The target was NHP2-like protein 1.

Target sequence: MSFPLTSPRVTSCFPAGGSFLCPCGTGQETTEAGVMTEADVNPKAYPLADAHLTKKLLDLVQQSCNYKQLRKGANEATKTLNRGISEFIVMAADAEPLEIILHLPLLCEDKNVPYVFVRSKQALGRACGVSRPVIACSVTIKEGSQLKQQIQSIQQSIERLLV

Starting minibinder sequence: QSELMRRLYALMEAIAPVIAKVDRTGSTERYADEVEALRRAALRIMRENSEEMLRRRAAYRRRLHQ

The predicted pose of the binder on its target:
């Protein structure tokens, strides 16, 4: 007389199902609620674009890339400032450490170039059309640019932040 | 040319090769010692020239609003 009694246990958990406990999801102890507020931004990242201006900035950066008016990276941004060919500079406030790009505001001030920080180097990288973070970029001067109006509008918006 | 800008240009020459590595990879973790040294150098320059930096920014902001 050997017949096993079954129990009403739920066991459809399979090894594949067990490992699907959102391991990638658990890797983000930061949820959407973990997104940093303005109070968590490094105060040296001045001026900081708000959400509305950030959207416009990133859209224009992407268009500048498409029109070949974009230089990516902090060294490229420095070169454009020294050469006097920069329309404006965008930096990422979450660069770690931020201090390795803080020469750029000083150069911009010396060269009379508008400059602004956005919150996310990841977002700036996507706008630049690369799959890595970008901590700084430069939108460059181009004669006859199709983007002239949008560039001027952004420059005015940045200048209003620098009150 | 001011002392601040002279020191800044000297820093930029030292920082450029490290930034090139960071720009290429998007990460500072592989170059932590070099990055930390440059962070400290940058902070020292800013701390030692903070009044001039504030004056330059104030002048810049005035030029923007003329």
């Amino acid at each position: 007389m050997s017949f096993p009694l079954t129990s009403p246990r739920v066991t459809s958990c399979f090894p594949a199902g067990g490992s699907f406990l959102c391991p990638c999801g658990t890797g983000q102890e930061t949820t959407e609620a973990g997104v940093m507020t303005e109070a968590d931004v490094n105060p040296k990242a001045y001026p900081l674009a708000d959400a509305h201006l950030t959207k416009k900035l990133l859209d224009l950066v992407q268009q500048s890339c498409n029109y070949k008016q974009l230089r990516k990276g902090a060294n490229e941004a420095t070169k454009t400032l020294n050469r006097g060919i920069s329309e404006f500079i965008v930096m990422a406030a979450d660069a770690e450490p931020l201090e390795i790009i803080l020469h750029l505001p000083l150069l911009c001030e010396d060269k009379n170039v508008p400059y602004v920080f956005v919150r996310s180097k990841q977002a700036l990288g996507r706008a630049c059309g690369v799959s890595r973070p970008v901590i700084a970029c430069s939108v460059t001067i181009k004669e006859g640019s199709q983007l002239k109006q949008q560039i001027q509008s952004i420059q005015q918006s940045i200048e209003r932040l620098l009150v | 040319q001011s002392e601040l800008m002279r020191r800044l240009y000297a820093l930029m020459e030292a920082i450029a090769p490290v930034i090139a590595k960071v720009d290429r990879t998007g990460s500072t973790e592989r170059y932590a010692d070099e990055v930390e040294a440059l962070r400290r150098a940058a902070l020292r320059i800013m701390r030692e020239n903070s009044e001039e930096m504030l004056r330059r920014r104030a002048a810049y902001r005035r030029r923007l609003h003329q």

All structures were computed, and the effect of each mutation was inferred from the predicted interface rather than measured.

## Step 1: Ile19Thr and Asp23Pro

Applied to helix 1 of the binder, Ile19Thr and Asp23Pro were predicted to be highly detrimental to binding. Ile19 had rested against target Ala74, Asn75 and Ile100, while Asp23 had hydrogen-bonded to the backbone of target Ala74 and Asn75. The variant could not be placed reliably and was dropped. Proline cannot make those bonds and may have distorted the helix, but neither mutation was tested alone.

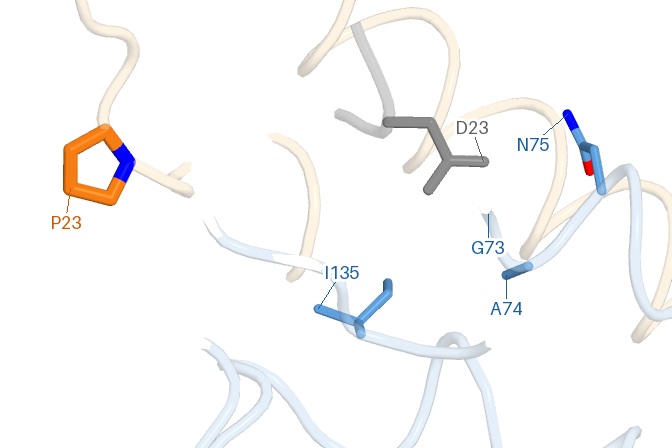
Asp23Pro overlaid on the earlier pose near target Gly73, Ala74 and Asn75, with the old side chain gray, the new one orange and target residues blue. In every panel, a dashed line is a polar contact in that particular model; the text goes by what most predictions agree on, which may be fewer bonds.

## Step 2: Tyr60Arg

With Tyr60Arg in helix 2, predicted binding weakened sharply. The tyrosine had lain against target Glu109, Asn112, Tyr115 and Leu162 and hydrogen-bonded to the backbone of Val113. Arginine kept only the Leu162 contact, and binder Arg57 lost its bonds to target Glu109 and Tyr115. A flexible, charged chain seemed a poor substitute for the flat ring.

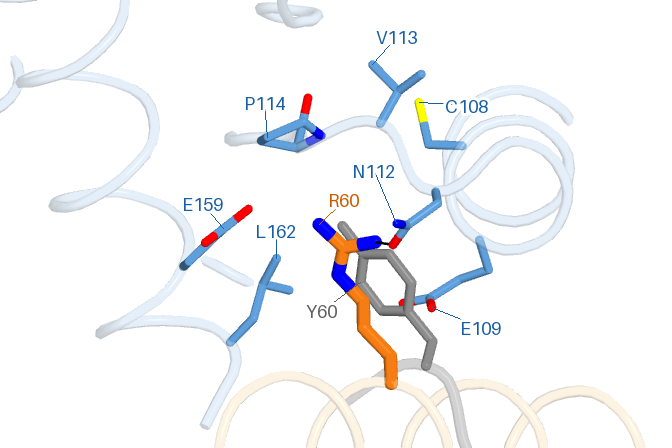
Tyr60Arg near target Glu109, Asn112, Val113 and Leu162.

## Step 3: Asp23Arg and Val35Ile

Comparing Asp23Arg (helix 1) plus Val35Ile (helix 2) with the running best, still the starting design, gave the latter a large advantage in predicted binding. No reliable binding arrangement emerged for the variant. Arginine probably could not reproduce the short aspartate's hydrogen bonds to the target backbone, although added bulk at position 35, where valine had touched target Pro97, may also have mattered.

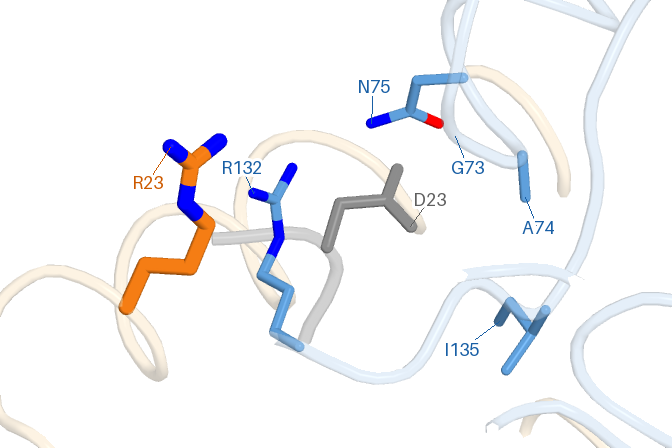
Asp23Arg overlaid on the earlier pose near target Ala74, Asn75 and Arg132.

## Step 4: Tyr60Leu

Tyr60Leu was expected to weaken the complex greatly. Leucine reached only target Glu109, and binder Arg57 again lost its salt bridge to that residue and its hydrogen bond to target Tyr115. Hydrophobicity alone thus appeared insufficient at position 60, and tyrosine was retained.

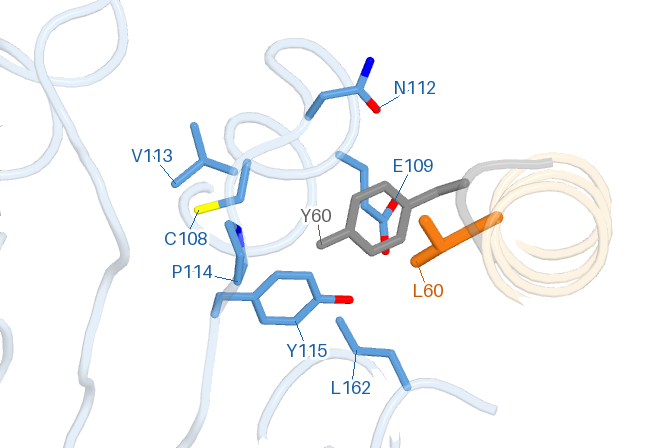
Tyr60Leu near target Glu109, Asn112, Tyr115 and Leu162.

## Step 5: Arg63Glu

When Arg63Glu was made near the end of helix 2, the binder was predicted to bind about equally well. Arginine had hydrogen-bonded to target Asn112 and the backbone of Glu109, whereas glutamate only grazed Asn112. Those bonds seemed dispensable, or were offset by new contacts such as that of binder Leu38 with target Ile100. The mutation was not carried forward.

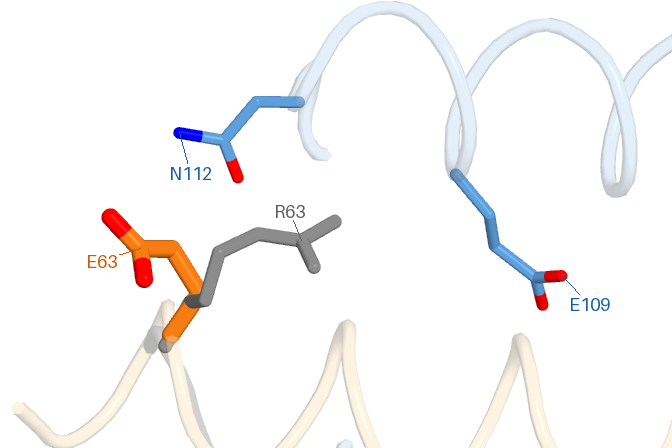
Arg63Glu beside target Glu109 and Asn112.

## Step 6: Tyr9Asp

Applied to helix 1, Tyr9Asp was predicted to be detrimental to binding. Tyrosine had leaned on target Leu107, but aspartate found no lasting partner, and binder Arg57 lost contact with target Tyr46 and Tyr115. A short, charged side chain was probably ill suited to covering a leucine, and Tyr9 stayed.

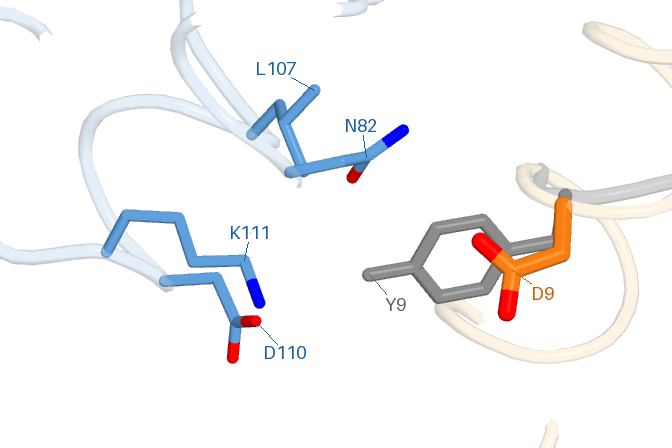
Tyr9Asp near target Asn82, Leu107 and Asp110.

## Step 7: Thr28Asn

With Thr28Asn in the loop between the binder's helices, modelled binding weakened greatly. Both residues hydrogen-bonded to the backbone of target Glu96. Farther away, binder Arg57 lost its bond to target Tyr115 and binder Arg61 gained contact with target Tyr46. These changes did not explain so large an effect. Threonine was retained.

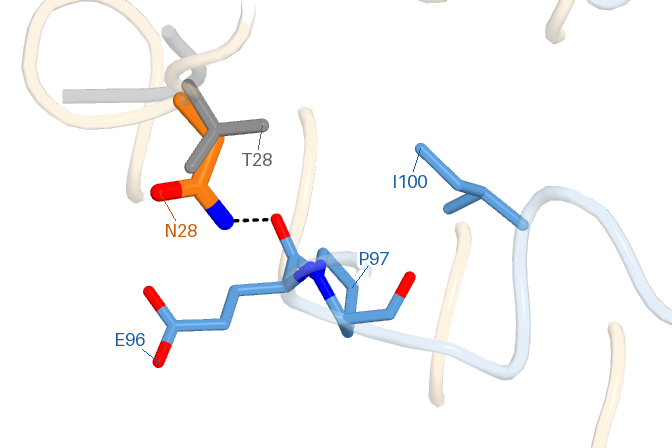
Thr28Asn near target Glu96, Pro97 and Ile100.

## Step 8: Leu11Tyr and Arg39Val

Against the running best, Leu11Tyr (helix 1) with Arg39Val (helix 2) gave the variant the advantage in predicted binding. Leu11 had made no consistent contact, whereas tyrosine reached target His103. Val39 kept the arginine's contact with target Glu99 but lost Pro97. Packing an aromatic ring against the histidine was a plausible source of the gain, though the mutations were not separated and other contacts also shifted. Both entered the new running best.

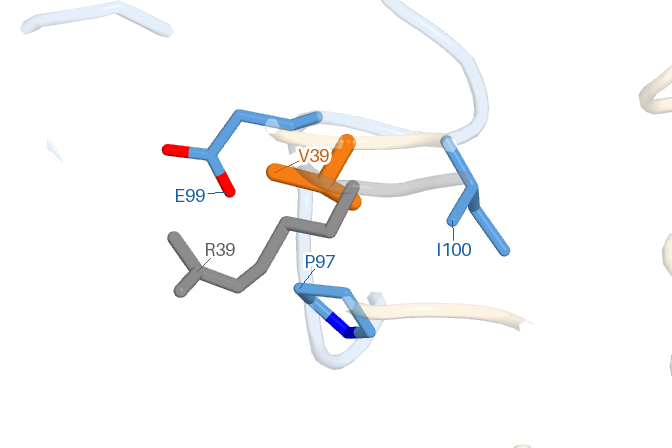
Arg39Val near target Pro97, Glu99 and Ile100.

## Step 9: Arg56Glu, Leu64Gln and His65Asn

Arg56Glu, Leu64Gln and His65Asn, all in helix 2, were expected to weaken the complex severely. Glu56 gave up a salt bridge to target Asp110, and Gln64 lost the leucine's packing against target Glu159 and Leu162. Asn65 touched target Val163 but lacked the histidine's hydrogen bonds to the target backbone. Charge repulsion and lost nonpolar contact may both have contributed, and the set was discarded.

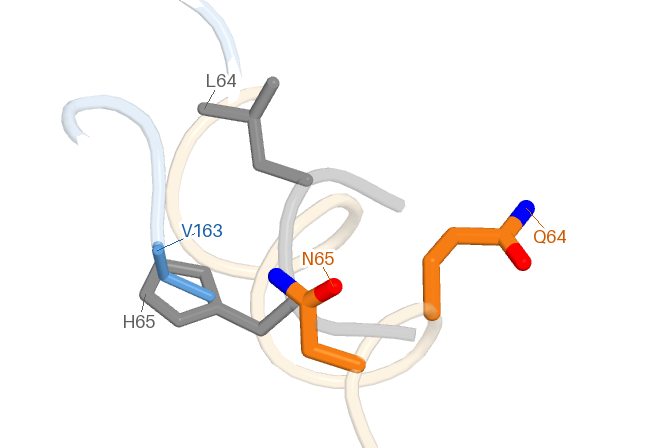
His65Asn and Leu64Gln near target Val163, with the old binder overlaid on the new pose.

## Step 10: Leu64Asn

When Leu64Asn was made alone, the binder was predicted to bind far worse. Asparagine still touched target Glu159 but no longer Leu162, and binder Arg61 lost its hydrogen bond to the backbone of target Val163. This suggested that a nonpolar side chain at position 64 helped hold the end of helix 2 against the target. Leucine was kept.

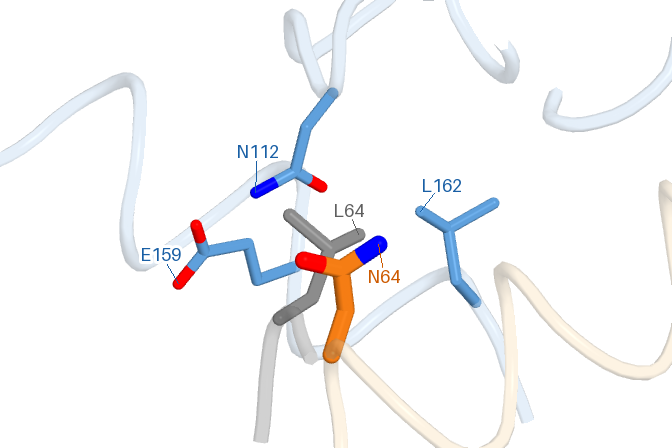
Leu64Asn near target Asn112, Glu159 and Leu162.

## Step 11: Tyr11Arg, Arg63Tyr and Leu64Lys

Applied together, Tyr11Arg, Arg63Tyr and Leu64Lys were predicted to be very harmful to binding. The variant had no dependable pose, so its contacts could not be assigned, and it was dropped. It replaced both the ring against target His103 and the leucine against target Leu162 with charged chains. The latter change echoed step 10, but individual contributions remained unresolved.

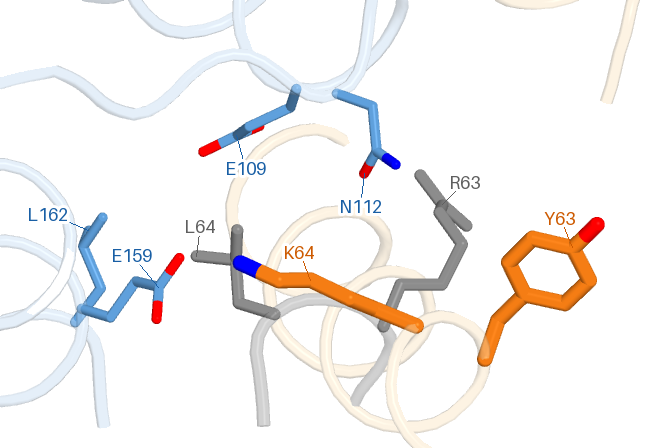
Leu64Lys and Arg63Tyr overlaid on the earlier pose near target Glu109, Asn112, Glu159 and Leu162.

## Step 12: Leu8Met, Arg57His and His65Arg

With Leu8Met in helix 1 and Arg57His and His65Arg in helix 2, computed binding fell steeply. Met8 added target Leu107 to its contacts, His57 exchanged the salt bridge with target Glu109 for contacts with Tyr46 and Tyr115, and Arg65 disengaged. The binder also shifted, losing the salt bridge from its Arg56 to target Asp110. That rearrangement may have outweighed the new contacts, and none of the mutations was kept.

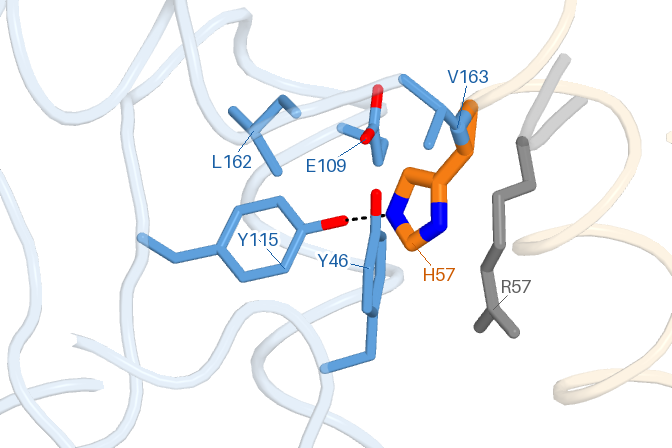
Arg57His near target Tyr46, Glu109 and Tyr115, with the old binder overlaid on the new pose.

## Step 13: Ile19Leu

Set against the running best, Ile19Leu in helix 1 came out ahead in predicted binding. In this background isoleucine had touched only target Ala74 and Asn75, while leucine also reached Ile100. Binder Met12 gained contact with target Thr78, although two hydrogen bonds were lost elsewhere. Leucine, which branches farther from the backbone and suits helices well, apparently fitted this patch better. It was carried forward.

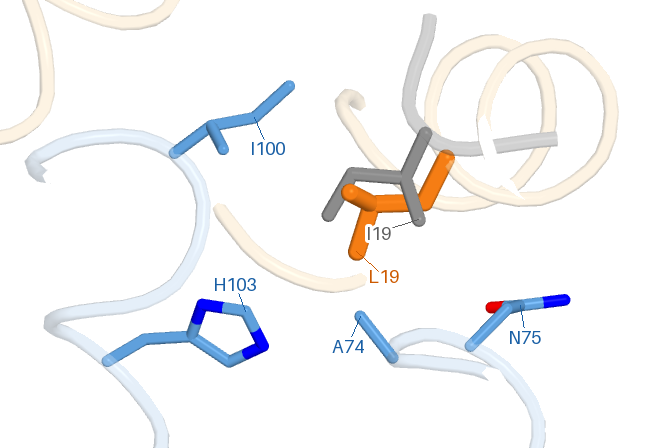
Ile19Leu near target Ala74, Asn75 and Ile100.

## Step 14: Ile15Val, Val39Arg and Ala42Met

Ile15Val in helix 1, with Val39Arg and Ala42Met in helix 2, was expected to strengthen the complex. Ala42 had lacked a stable contact, whereas methionine extended to target Glu99 and Leu102. The restored Arg39 regained target Pro97, position 15 remained marginal, and binder Tyr11 added a hydrogen bond to the backbone of target Ile100. The longer side chains plausibly covered this surface more fully, though no single mutation could be credited. All three joined the running best.

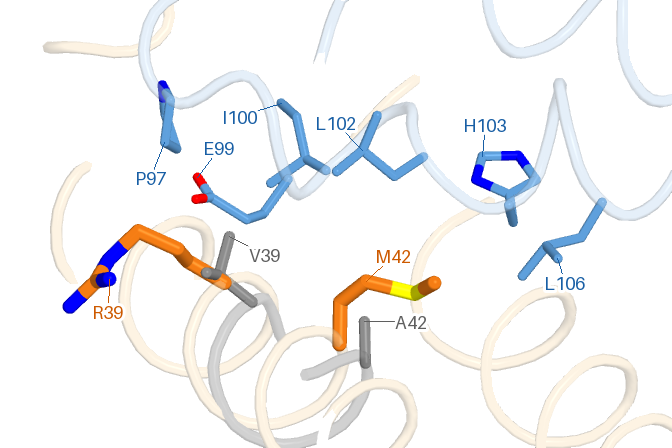
Val39Arg and Ala42Met near target Pro97, Glu99, Ile100 and Leu102.

## Step 15: Glu13Ala and His65Gln

Once Glu13Ala (helix 1) and His65Gln (helix 2) were made, the binder was predicted to bind about as well as before. Neither residue at position 13 engaged the target, and Gln65 lay against target Val163 as histidine had. The unchanged contacts probably accounted for the tie, and the pair was not adopted.

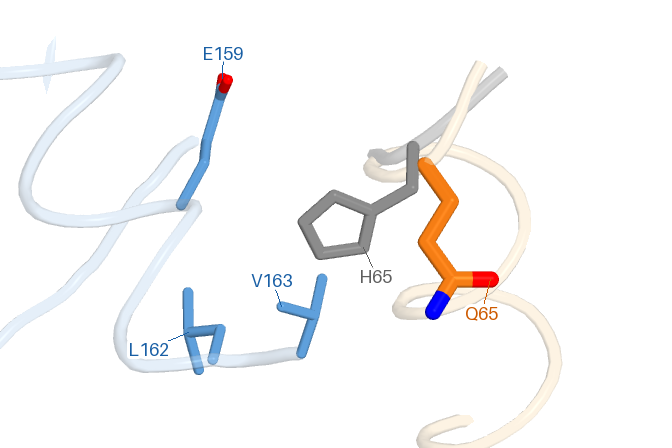
His65Gln near target Glu159, Leu162 and Val163.

## Step 16: Ala20Leu, Tyr60Asp and Arg61Ala

Applied to the running best, Ala20Leu (helix 1), Tyr60Asp and Arg61Ala (both helix 2) were predicted to be strongly detrimental to binding. Position 20 only brushed target Asn75 in either form. Asp60 lost all the tyrosine's contacts, Ala61 lost the hydrogen bonds to the backbone of target Leu162 and Val163, and the binder moved. Steps 2 and 4 suggested that removing the ring could have sufficed, but its share was not isolated here. The set was discarded.

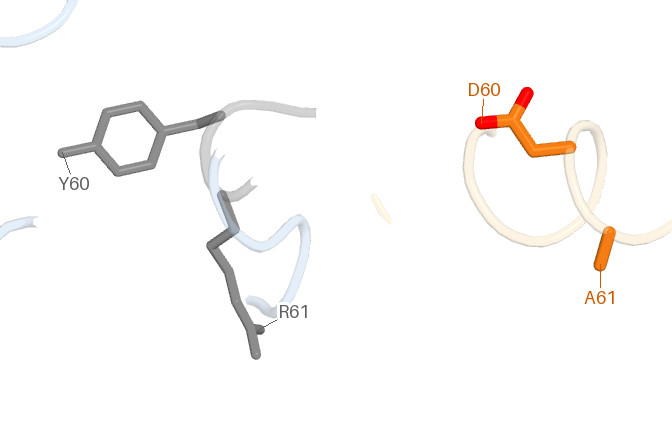
Tyr60Asp and Arg61Ala, with the old binder overlaid on the new pose and no target residue near enough to draw.

## Step 17: Leu8Asn

With Leu8Asn in helix 1, predicted binding held roughly steady. Asparagine preserved the contacts with target His103 and Leu106 and added a hydrogen bond to the His103 backbone. That bond may have compensated for the reduced nonpolar surface. The running best kept leucine.

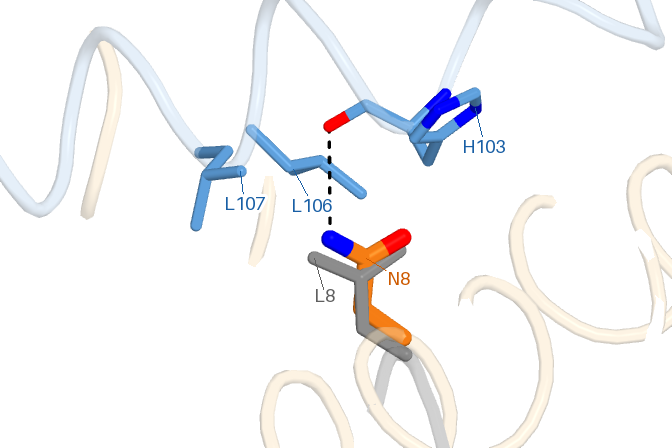
Leu8Asn near target His103, Leu106 and Leu107.

## Step 18: Leu43Tyr

Leu43Tyr in helix 2 essentially tied with the running best in predicted binding. Leucine had touched target Glu99, whereas tyrosine made no persistent contact. The leucine's contact therefore seemed to contribute little, perhaps because binder Arg39 and Met42 also covered that glutamate. The mutation was not retained.

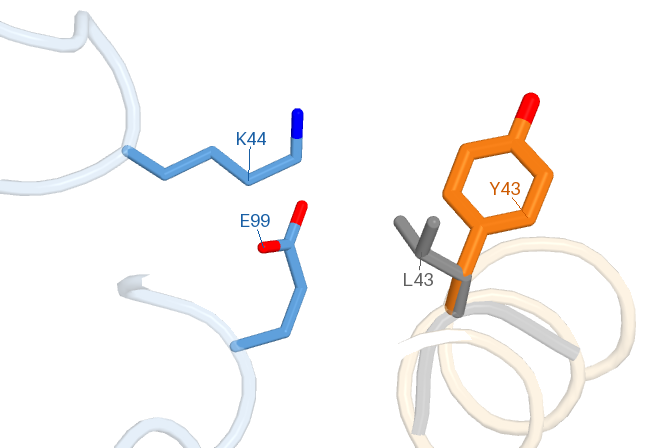
Leu43Tyr near target Lys44 and Glu99.

## Step 19: Arg57Met and Tyr60Phe

Arg57Met and Tyr60Phe in helix 2 were expected to leave the strength of the complex about unchanged. Met57 stayed against target Tyr46 and Glu109, without the arginine's salt bridge or hydrogen bond. Phe60 lost the hydrogen bond to target Val113 but lay against it and kept the tyrosine's other partners. Together with steps 2 and 4, this suggested that the ring mattered more than its hydroxyl. Neither mutation was carried forward.

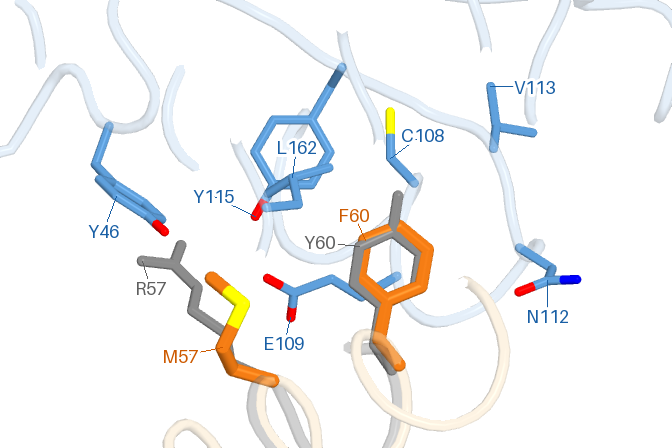
Tyr60Phe and Arg57Met near target Tyr46, Glu109, Val113, Tyr115 and Leu162.

## Overall best and target preferences

The overall best was the variant from step 14, which differed from the start by Leu11Tyr, Ile15Val, Ile19Leu and Ala42Met. Its interface was modelled with confidence, and it was predicted to bind far better than the starting design.

Final sequence: QSELMRRLYAYMEAVAPVLAKVDRTGSTERYADEVEALRRAMLRIMRENSEEMLRRRAAYRRRLHQ

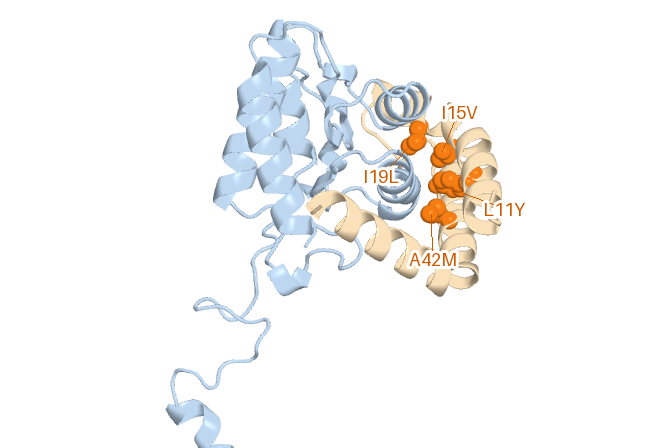
The whole final complex, with the target pale blue, the binder pale orange and side chains that differ from the start as orange spheres.

The predictions favored an aromatic ring at binder position 60, against target Glu109, Asn112, Tyr115 and Leu162, and a nonpolar leucine at 64, also against Leu162. Elsewhere they favored leucine at 19, reaching target Ile100, tyrosine over aspartate at 9, beside target Leu107, and threonine over asparagine at 28, for unclear reasons. Support for binder Tyr11 against target His103, binder Met42 against target Glu99 and Leu102, binder Asp23 and Arg61 bonding to the target backbone, and binder Arg56 opposite target Asp110 came only from combined mutations.

Binder positions 8, 13, 43, 57, 63 and 65 each tolerated at least one substitution, even where a hydrogen bond or salt bridge was lost. The predictions disfavored non-aromatic residues at 60, polar residues at 64, and the combinations that replaced Asp23 or reversed the charge at 56. Overall, they favored preserving the aromatic and nonpolar contacts near the end of helix 2 while extending packing over the target surface from Glu99 to His103.